Antibody Fv variants against an Actinomycetes anti-sigma factor

Target, an anti-sigma factor from Actinomycetes: MLATAAAAFAVGWLVRPTPPPPPLESVAVQVSDPDISATADVVPHTWGVEVKLSGSGFTAGEVYRVAVLEEDGDAAPAGAFLGTGPAELDCNLNSPVLRTDAEGFVVVDASGAVVLSSEF

Starting Fv, numbered sequentially along each chain: VH: QVQLVQSGAEVKKPGSSVKVSCKASGYNITLFIDSWVRQAPGQGLEYLGIIDVEYPFINYNEKFKGRVTITADKSTSTAYMELSSLRSEDTAVYYCARQRKKKYKGGHYFDVWGQGTMVTVSS VL: DVVMTQSPLSLPVTLGQPASISCRSSQSLVSNKGNNMLYWFQQRPGQSPRRLIYKASNRDSGVPDRFSGSGSGTDFTLKISRVEAEDVGVYYCMQHKFLEYTFGQGTKLEIK

Predicted starting complex, target first:
Amino acid sequence: MLATAAAAFAVGWLVRPTPPPPPLESVAVQVSDPDISATADVVPHTWGVEVKLSGSGFTAGEVYRVAVLEEDGDAAPAGAFLGTGPAELDCNLNSPVLRTDAEGFVVVDASGAVVLSSEF
Amino acid sequence: QVQLVQSGAEVKKPGSSVKVSCKASGYNITLFIDSWVRQAPGQGLEYLGIIDVEYPFINYNEKFKGRVTITADKSTSTAYMELSSLRSEDTAVYYCARQRKKKYKGGHYFDVWGQGTMVTVSS
Amino acid sequence: DVVMTQSPLSLPVTLGQPASISCRSSQSLVSNKGNNMLYWFQQRPGQSPRRLIYKASNRDSGVPDRFSGSGSGTDFTLKISRVEAEDVGVYYCMQHKFLEYTFGQGTKLEIK
């Protein structure tokens, strides 16, 4: 009985569905620089929204910064990345802003000028 | 009491540039988001852009992209708006306005405007 | 871009009577927190604008309670319950949901 119950339990563990992937929400991206091509997804977490950014055309060697925006105009930094020119880049950027408080994000160049934004 | 003082009126020729300043007394500019708005004679209000000097980040109205530059000087608590390649239709009163950031004490929903700067573009 | 349309553009009102100004947005102004990101400004003759109403229905400090804002989504209204002489000026709605903020055309309130 114990061996039969343990085997059935072990088989249930082995064949049970994997946990679903974190929920991804595709978000529209508006670029200000026509050389930039990018897509983004966001992931809600208990500690804040994560921005998954993929794209190309970010000037090679330039530092870009990401901020998540709230409805009152407050910006929370979500990290930075180095441009790779025509090469594709993928980066994941964490923020301390809950998904329900986030209105969007911006990517800024070294001068602080917005080169890419998303409202969600 | 917070006051925003803008630079004086200017008369400019087409094709030149103008730089308007906006200074706050008694407050650190990093506590605010600085906005720029203009109003042509007898017309409505038109957004030019914003600056948050802390990060920094700057957003421009796409209509003025390539002609407008917004900057700030933290040490003097002064924001600047420069408009280049001036045309007669750029004749307007230019306003700065500041909204206190929610995350700082005494913040959010605090809205103050400068007195406006008349810029006249004529031959 | 988000287009803000005000109605009427000219509003003559008798002193002591109510006034109502409509503002319509080409897109919903509801934030993810559920707030309507619509602001009302007053510009008296010869003065800088001042904000009256934030987030559709909240009066700024020092704004008389005869001013009220209402509406949601795309349709918004500013009401003055009893117009006073000091209320003469131009009133603007502004959307604050999308970064390139946009104003309505303005409504000129006059005493007839």
């Amino acid at each position: 009985m114990l061996a039969t119950a343990a085997a059935a339990f072990a088989v249930g563990w082995l064949v049970r569905p994997t946990p679903p992937p974190p929920p991804l929400e595709s978000v529209a991206v508006q670029v200000s620089d026509p050389d930039i091509s990018a897509t983004a997804d966001v992931v809600p977490h208990t500690w804040g929204v994560e921005v998954k950014l993929s794209g190309s055309g970010f000037t090679a060697g330039e530092v870009y910064r990401v901020a998540v925006l709230e409805e009152d105009g407050d910006a929370a930094p979500a990290g930075a990345f180095l441009g790779t020119g025509p090469a594709e880049l993928d980066c994941n950027l964490n923020s301390p802003v809950l998904r329900t408080d986030a209105e969007g994000f911006v990517v800024v160049d070294a001068s602080g000028a917005v080169v890419l934004s998303s409202e969600f | 009491q917070v006051q925003l003082v803008q630079s004086g009126a200017e008369v400019k020729k087409p094709g030149s540039s103008v730089k308007v300043s906006c200074k706050a007394s008694g407050y650190n500019i990093t506590l605010f988001i600085d906005s720029w708005v203009r109003q042509a004679p007898g017309q409505g209000l038109e957004y030019l852009g914003i600056i948050d000097v802390e990060y920094p980040f700057i957003n421009y109205n796409e209509k003025f992209k390539g002609r407008v530059t917004i900057t700030a000087d933290k040490s003097t608590s002064t924001a600047y708006m420069e408009l280049s390649s001036l045309r007669s239709e750029d004749t307007a009163v230019y306003y700065c306005a500041r909204q206190r950031k929610k995350k700082y004490k005494g913040g959010h929903y605090f809205d103050v405007w400068g007195q406006g700067t008349m810029v006249t573009v004529s031959s | 871009d988000v287009v803000m349309t005000q109605s009427p553009l000219s509003l003559p009102v008798t002193l002591g009577q109510p006034a109502s100004i409509s503002c319509r947005s080409s897109q919903s102004l509801v934030s993810n927190k559920g707030n309507n990101m619509l602001y009302w400004f007053q510009q008296r003759p010869g003065q800088s604008p001042r904000r009256l109403i934030y987030k559709a229905s909240n009066r700024d400090s020092g704004v008389p309670d005869r001013f009220s804002g209402s509406g949601s989504g795309t349709d918004f209204t500013l009401k003055i319950s009893r117009v006073e002489a000091e209320d003469v000026g131009v009133y603007y709605c502004m959307q604050h949901k999308f970064l390139e903020y946009t104003f309505g055309q303005g409504t000129k309130l006059e005493i007839k």

The structures and binding effects described here may be plausible, but all are computed predictions rather than measurements.

1. Problem: What happens to binding in the VH I33->K variant? Solution: It likely goes up. In CDR-H1, isoleucine rests against target G73, whereas lysine forms a salt bridge with target D74 and a hydrogen bond to the backbone of D72. A positive charge probably suits this acidic stretch. Elsewhere, VH F57 shifts from target L69 to A67 and V108, VH K65 loses its hydrogen bond to target S32, and VL K55 loses its salt bridge to target D72. The mutation is kept.

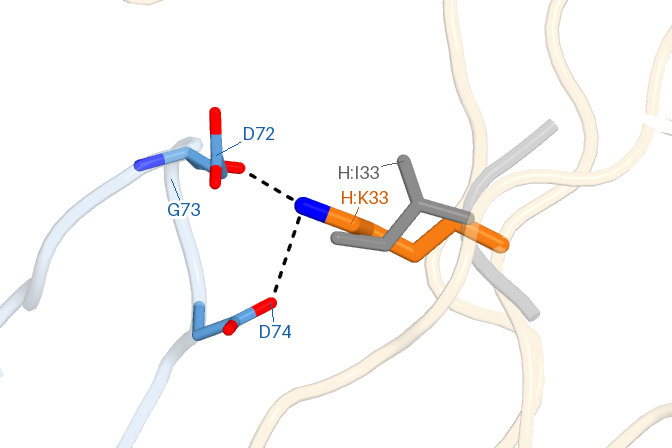
VH I33->K beside target D72, G73 and D74, with the old side chain gray, the new one orange and target residues blue. Each close-up shows one of several predicted models, with close polar atoms joined by dashes; the discussion ignores those that don't recur across predictions.

2. Problem: What's the verdict on VH P56->N? Solution: Favourable: predicted binding improves. This CDR-H2 position keeps its backbone hydrogen bond to target R65, and asparagine adds one to the backbone of target S111, which proline's ring cannot offer. Framework residues VH Y60 and K65 also settle against target A113 and S32, respectively, which may contribute. The mutation is carried forward.

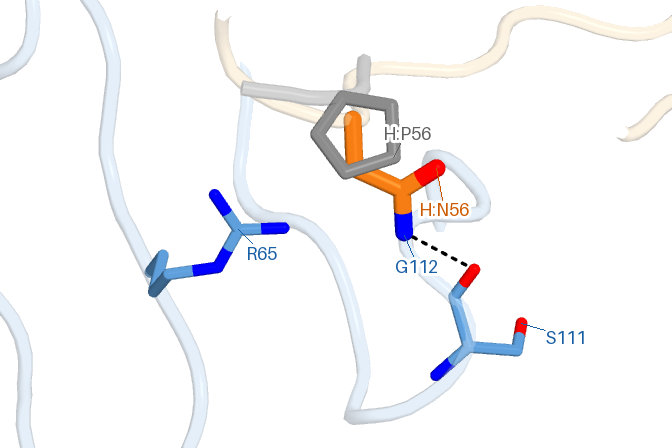
VH P56->N with target R65, S111 and G112.

3. Problem: What is the net effect on binding when the best design so far receives VL Y39->R? Solution: No net effect is predicted. In CDR-L1, a hydrogen bond to target D72 becomes a salt bridge, and VL H96 and Y101 gain hydrogen bonds to the same aspartate. The cost of stripping water from arginine may offset these gains. Tyrosine stays.

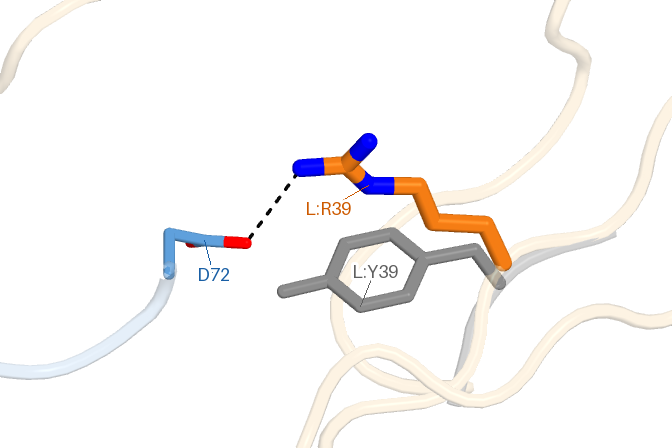
VL Y39->R with target D72.

4. Problem: Could VL K55->L weaken the interaction with the target? Solution: Unlikely; it is expected to stay similar. CDR-L2 loses its salt bridge to target E71, and leucine finds no lasting contact. However, VH K102 switches its salt bridge from target E70 to E71, perhaps compensating. The mutation is set aside.

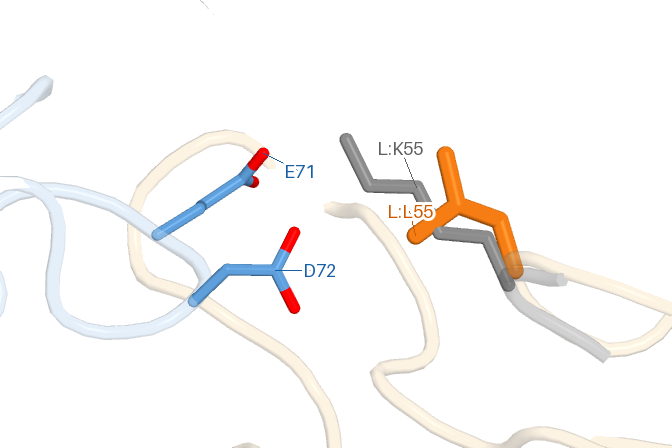
VL K55->L with target E71 and D72.

5. Problem: What happens to binding in the VH K102->H variant? Solution: It likely stays put. This CDR-H3 residue gives up its salt bridge to target E70, but keeps its backbone hydrogen bond to target D74 and now lies against that residue. The salt bridge thus appears replaceable, at least with histidine here. Lysine is retained.

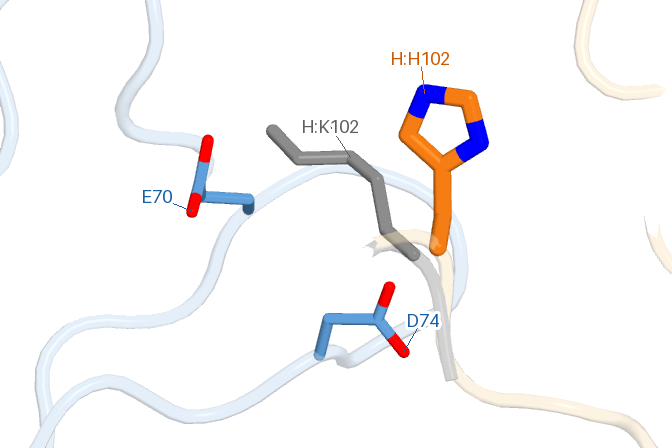
VH K102->H with target E70 and D74.

6. Problem: What's the verdict on VH I58->Y? Solution: Unfavourable, with much weaker predicted binding. Isoleucine in CDR-H2 pairs backbone to backbone with target G112 and V114. Tyrosine reaches target S111 and A113, but the V114 bond disappears. VH N56 also loses its bond to target S111, and VH Y60 and K65 lose their packing, although VH Y55 gains contact with target A75. The larger ring probably pushes this segment out of alignment. Isoleucine stays.

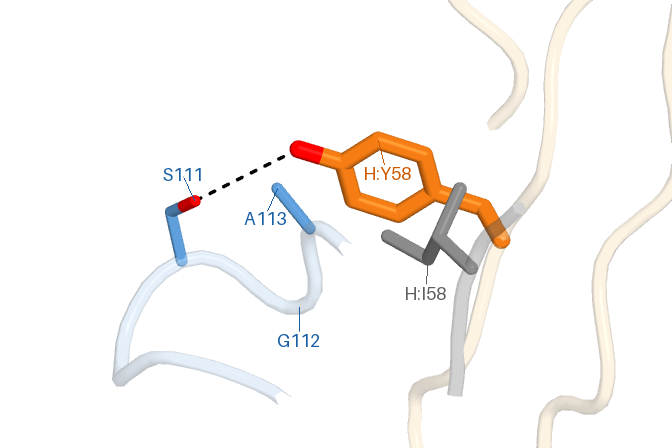
VH I58->Y with target S111, G112 and A113.

7. Problem: What is the net effect of introducing VH F57->P into the best design so far? Solution: A large net loss in modelled binding. Phenylalanine in CDR-H2 lies against target R65, A67, A75 and V108, while proline only grazes V108 and G112. VH N56 loses its backbone bond to target R65, and VH Y60 and K65 lose their packing. Proline restricts backbone geometry, which may distort the whole segment. The variant is dropped.

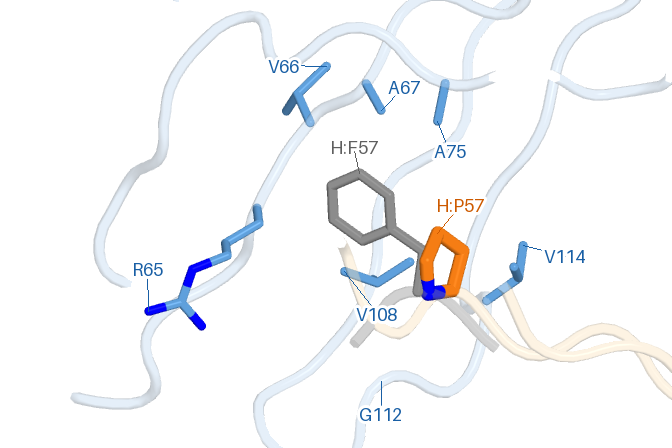
VH F57->P with target residues including R65, A67, A75, V108 and G112.

8. Problem: Could VH K102->F weaken the interaction with the target? Solution: Yes, it likely weakens it greatly. Lysine links CDR-H3 to target E70 and D74, but the phenylalanine variant cannot be placed reliably, so its contacts offer no explanation. Since histidine is tolerated without the salt bridge, a bulky, wholly nonpolar ring may be the difficulty in these acidic surroundings. Lysine remains.

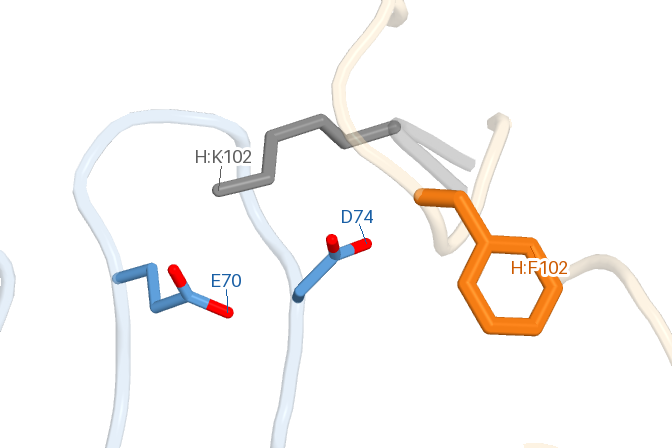
VH K102->F with target E70 and D74.

9. Problem: What happens to binding in the VH F57->I + VL F98->H variant? Solution: It likely goes up. In CDR-H2, isoleucine keeps only target V108 among phenylalanine's packing partners. In CDR-L3, histidine still sits against target E119 and adds a hydrogen bond to it, plausibly a better match for a carboxylate. VL H96 also gains a hydrogen bond to target D72, and the VL L99 backbone gains one to target E119. Neither mutation is tested alone, so the credit cannot be divided. Both are carried forward.

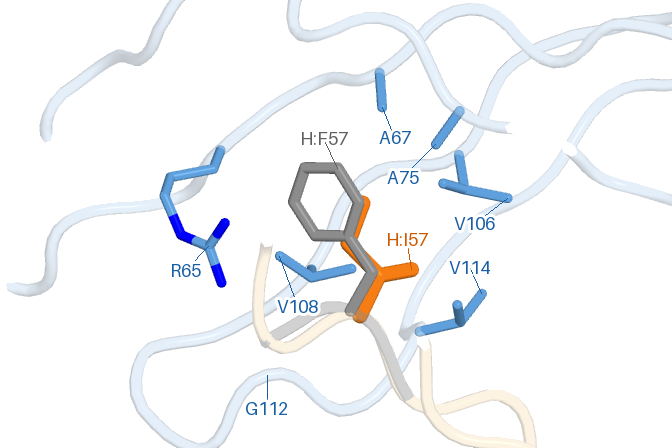
VH F57->I with target residues including R65, A67, A75 and V108.

10. Problem: What's the verdict on VL H96->K? Solution: Neutral. Predicted binding is essentially unchanged. Histidine in CDR-L3 touches target D72 and hydrogen-bonds to it, while lysine forms a salt bridge instead. As at VL position 39, a charged partner for this aspartate seems no better than the existing polar one. Histidine stays.

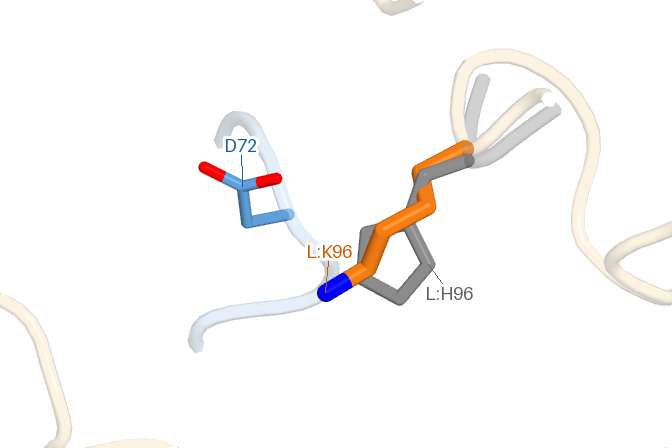
VL H96->K with target D72.

11. Problem: What is the net effect when the best design so far takes VH K33->H + VL Y101->Q? Solution: No net change in binding is expected. In CDR-H1, histidine preserves the bond to the backbone of target D72 and replaces the D74 salt bridge with a hydrogen bond. In CDR-L3, glutamine loses tyrosine's faint contact with target D72 and G73. VL L99 moves from target L69 to V106, while VH Y60 loses its packing and VL H96 its hydrogen bond. The polar contacts preserved at VH position 33 may explain the tolerance, though the mutations could also offset each other. Neither is kept.

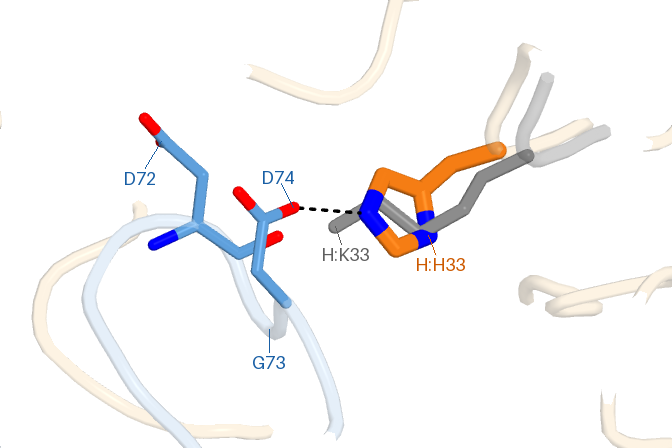
VH K33->H with target D72, G73 and D74.

12. Problem: Could VL Y39->W weaken the interaction with the target? Solution: Unlikely; computed binding stays similar. Tryptophan in CDR-L1 merely brushes target D72, losing tyrosine's hydrogen bond, and VL H96 no longer packs against that aspartate. Together with the arginine variant, this suggests a fairly permissive position. Tyrosine is retained.

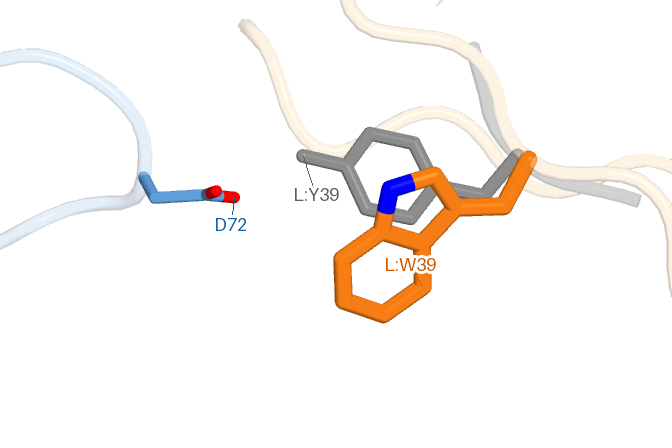
VL Y39->W with target D72.

13. Problem: What happens to binding in the VH Y109->N variant? Solution: It likely stays put. This CDR-H3 tyrosine only skims target D72, and the smaller asparagine makes no persistent contact, so there is probably little to lose. The mutation is not adopted.

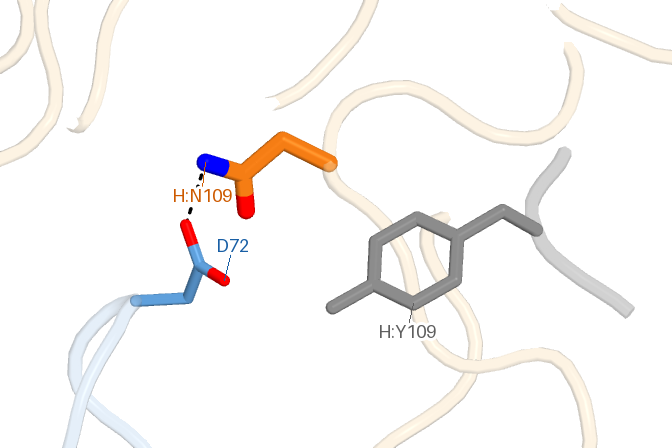
VH Y109->N near target D72, with the old binder laid onto the new pose.

14. Problem: What's the verdict on VH K105->A? Solution: Neutral, with predicted binding about the same. Neither lysine nor alanine at this CDR-H3 position engages the target consistently. Even against an acidic target, a positive charge without a partner appears to add little. The best design so far stands.

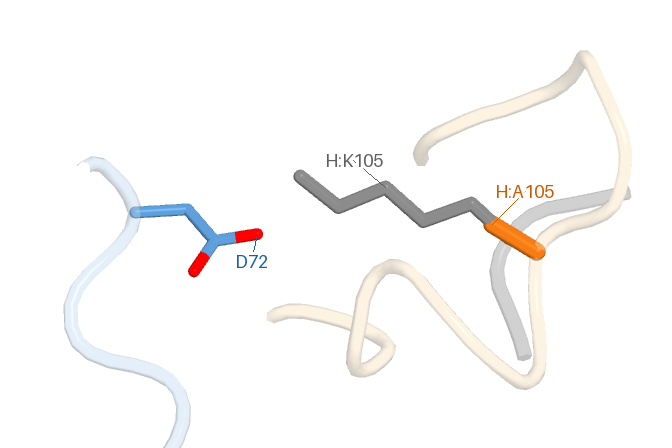
VH K105->A with target D72.

15. Problem: What is the net effect of giving the best design so far VL N35->K + VL L99->F? Solution: No net effect on binding is predicted. In CDR-L1, lysine stays against target E71 but loses asparagine's hydrogen bond and forms no salt bridge. In CDR-L3, phenylalanine keeps the backbone bond to target E119 but loses leucine's contact with target L69. The contacts do not explain why these losses are tolerated. Neither mutation is kept.

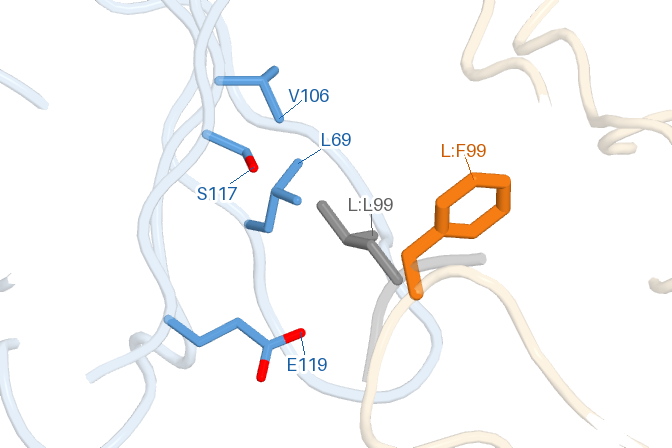
VL L99->F with target L69, V106, S117 and E119.

The best design overall carries VH I33->K + VH P56->N + VH F57->I + VL F98->H and is predicted to bind far better than the starting Fv.

Final sequence: VH: QVQLVQSGAEVKKPGSSVKVSCKASGYNITLFKDSWVRQAPGQGLEYLGIIDVEYNIINYNEKFKGRVTITADKSTSTAYMELSSLRSEDTAVYYCARQRKKKYKGGHYFDVWGQGTMVTVSS VL: DVVMTQSPLSLPVTLGQPASISCRSSQSLVSNKGNNMLYWFQQRPGQSPRRLIYKASNRDSGVPDRFSGSGSGTDFTLKISRVEAEDVGVYYCMQHKHLEYTFGQGTKLEIK

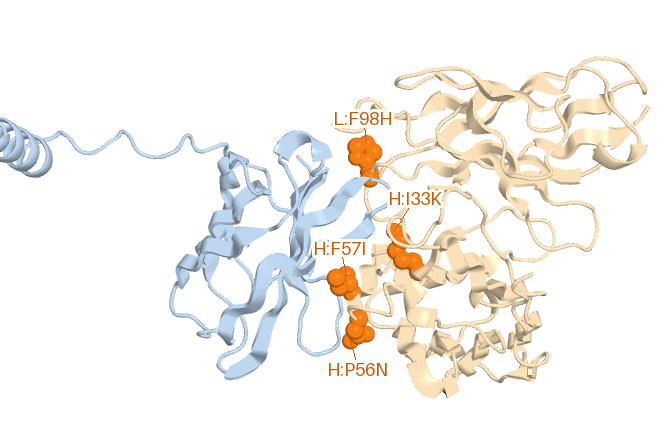
The whole final complex, with the target pale blue, the binder pale orange and side chains that differ from the start as orange spheres.

The predictions favour a binder that meets the target's acidic E70 to D74 stretch with well-placed polar or positive side chains. Lysine is preferred to isoleucine at VH position 33, and either lysine or histidine serves at VH position 102. VL S31, N35 and K55 meet target E71, while VL Y39 and H96 meet target D72, where substituting salt bridges brings no predicted gain. VL K97 pairs with target E103.

In CDR-H2, the predictions favour preserving backbone hydrogen bonds to target R65, G112 and V114, with a hydrogen-bonding asparagine at VH position 56 and isoleucine at VH position 58. Hydrophobic VH I57 against target V108 and polar VL H98 against target E119 are favoured as a pair. The choices to avoid are proline at VH position 57, tyrosine at VH position 58 and phenylalanine at VH position 102.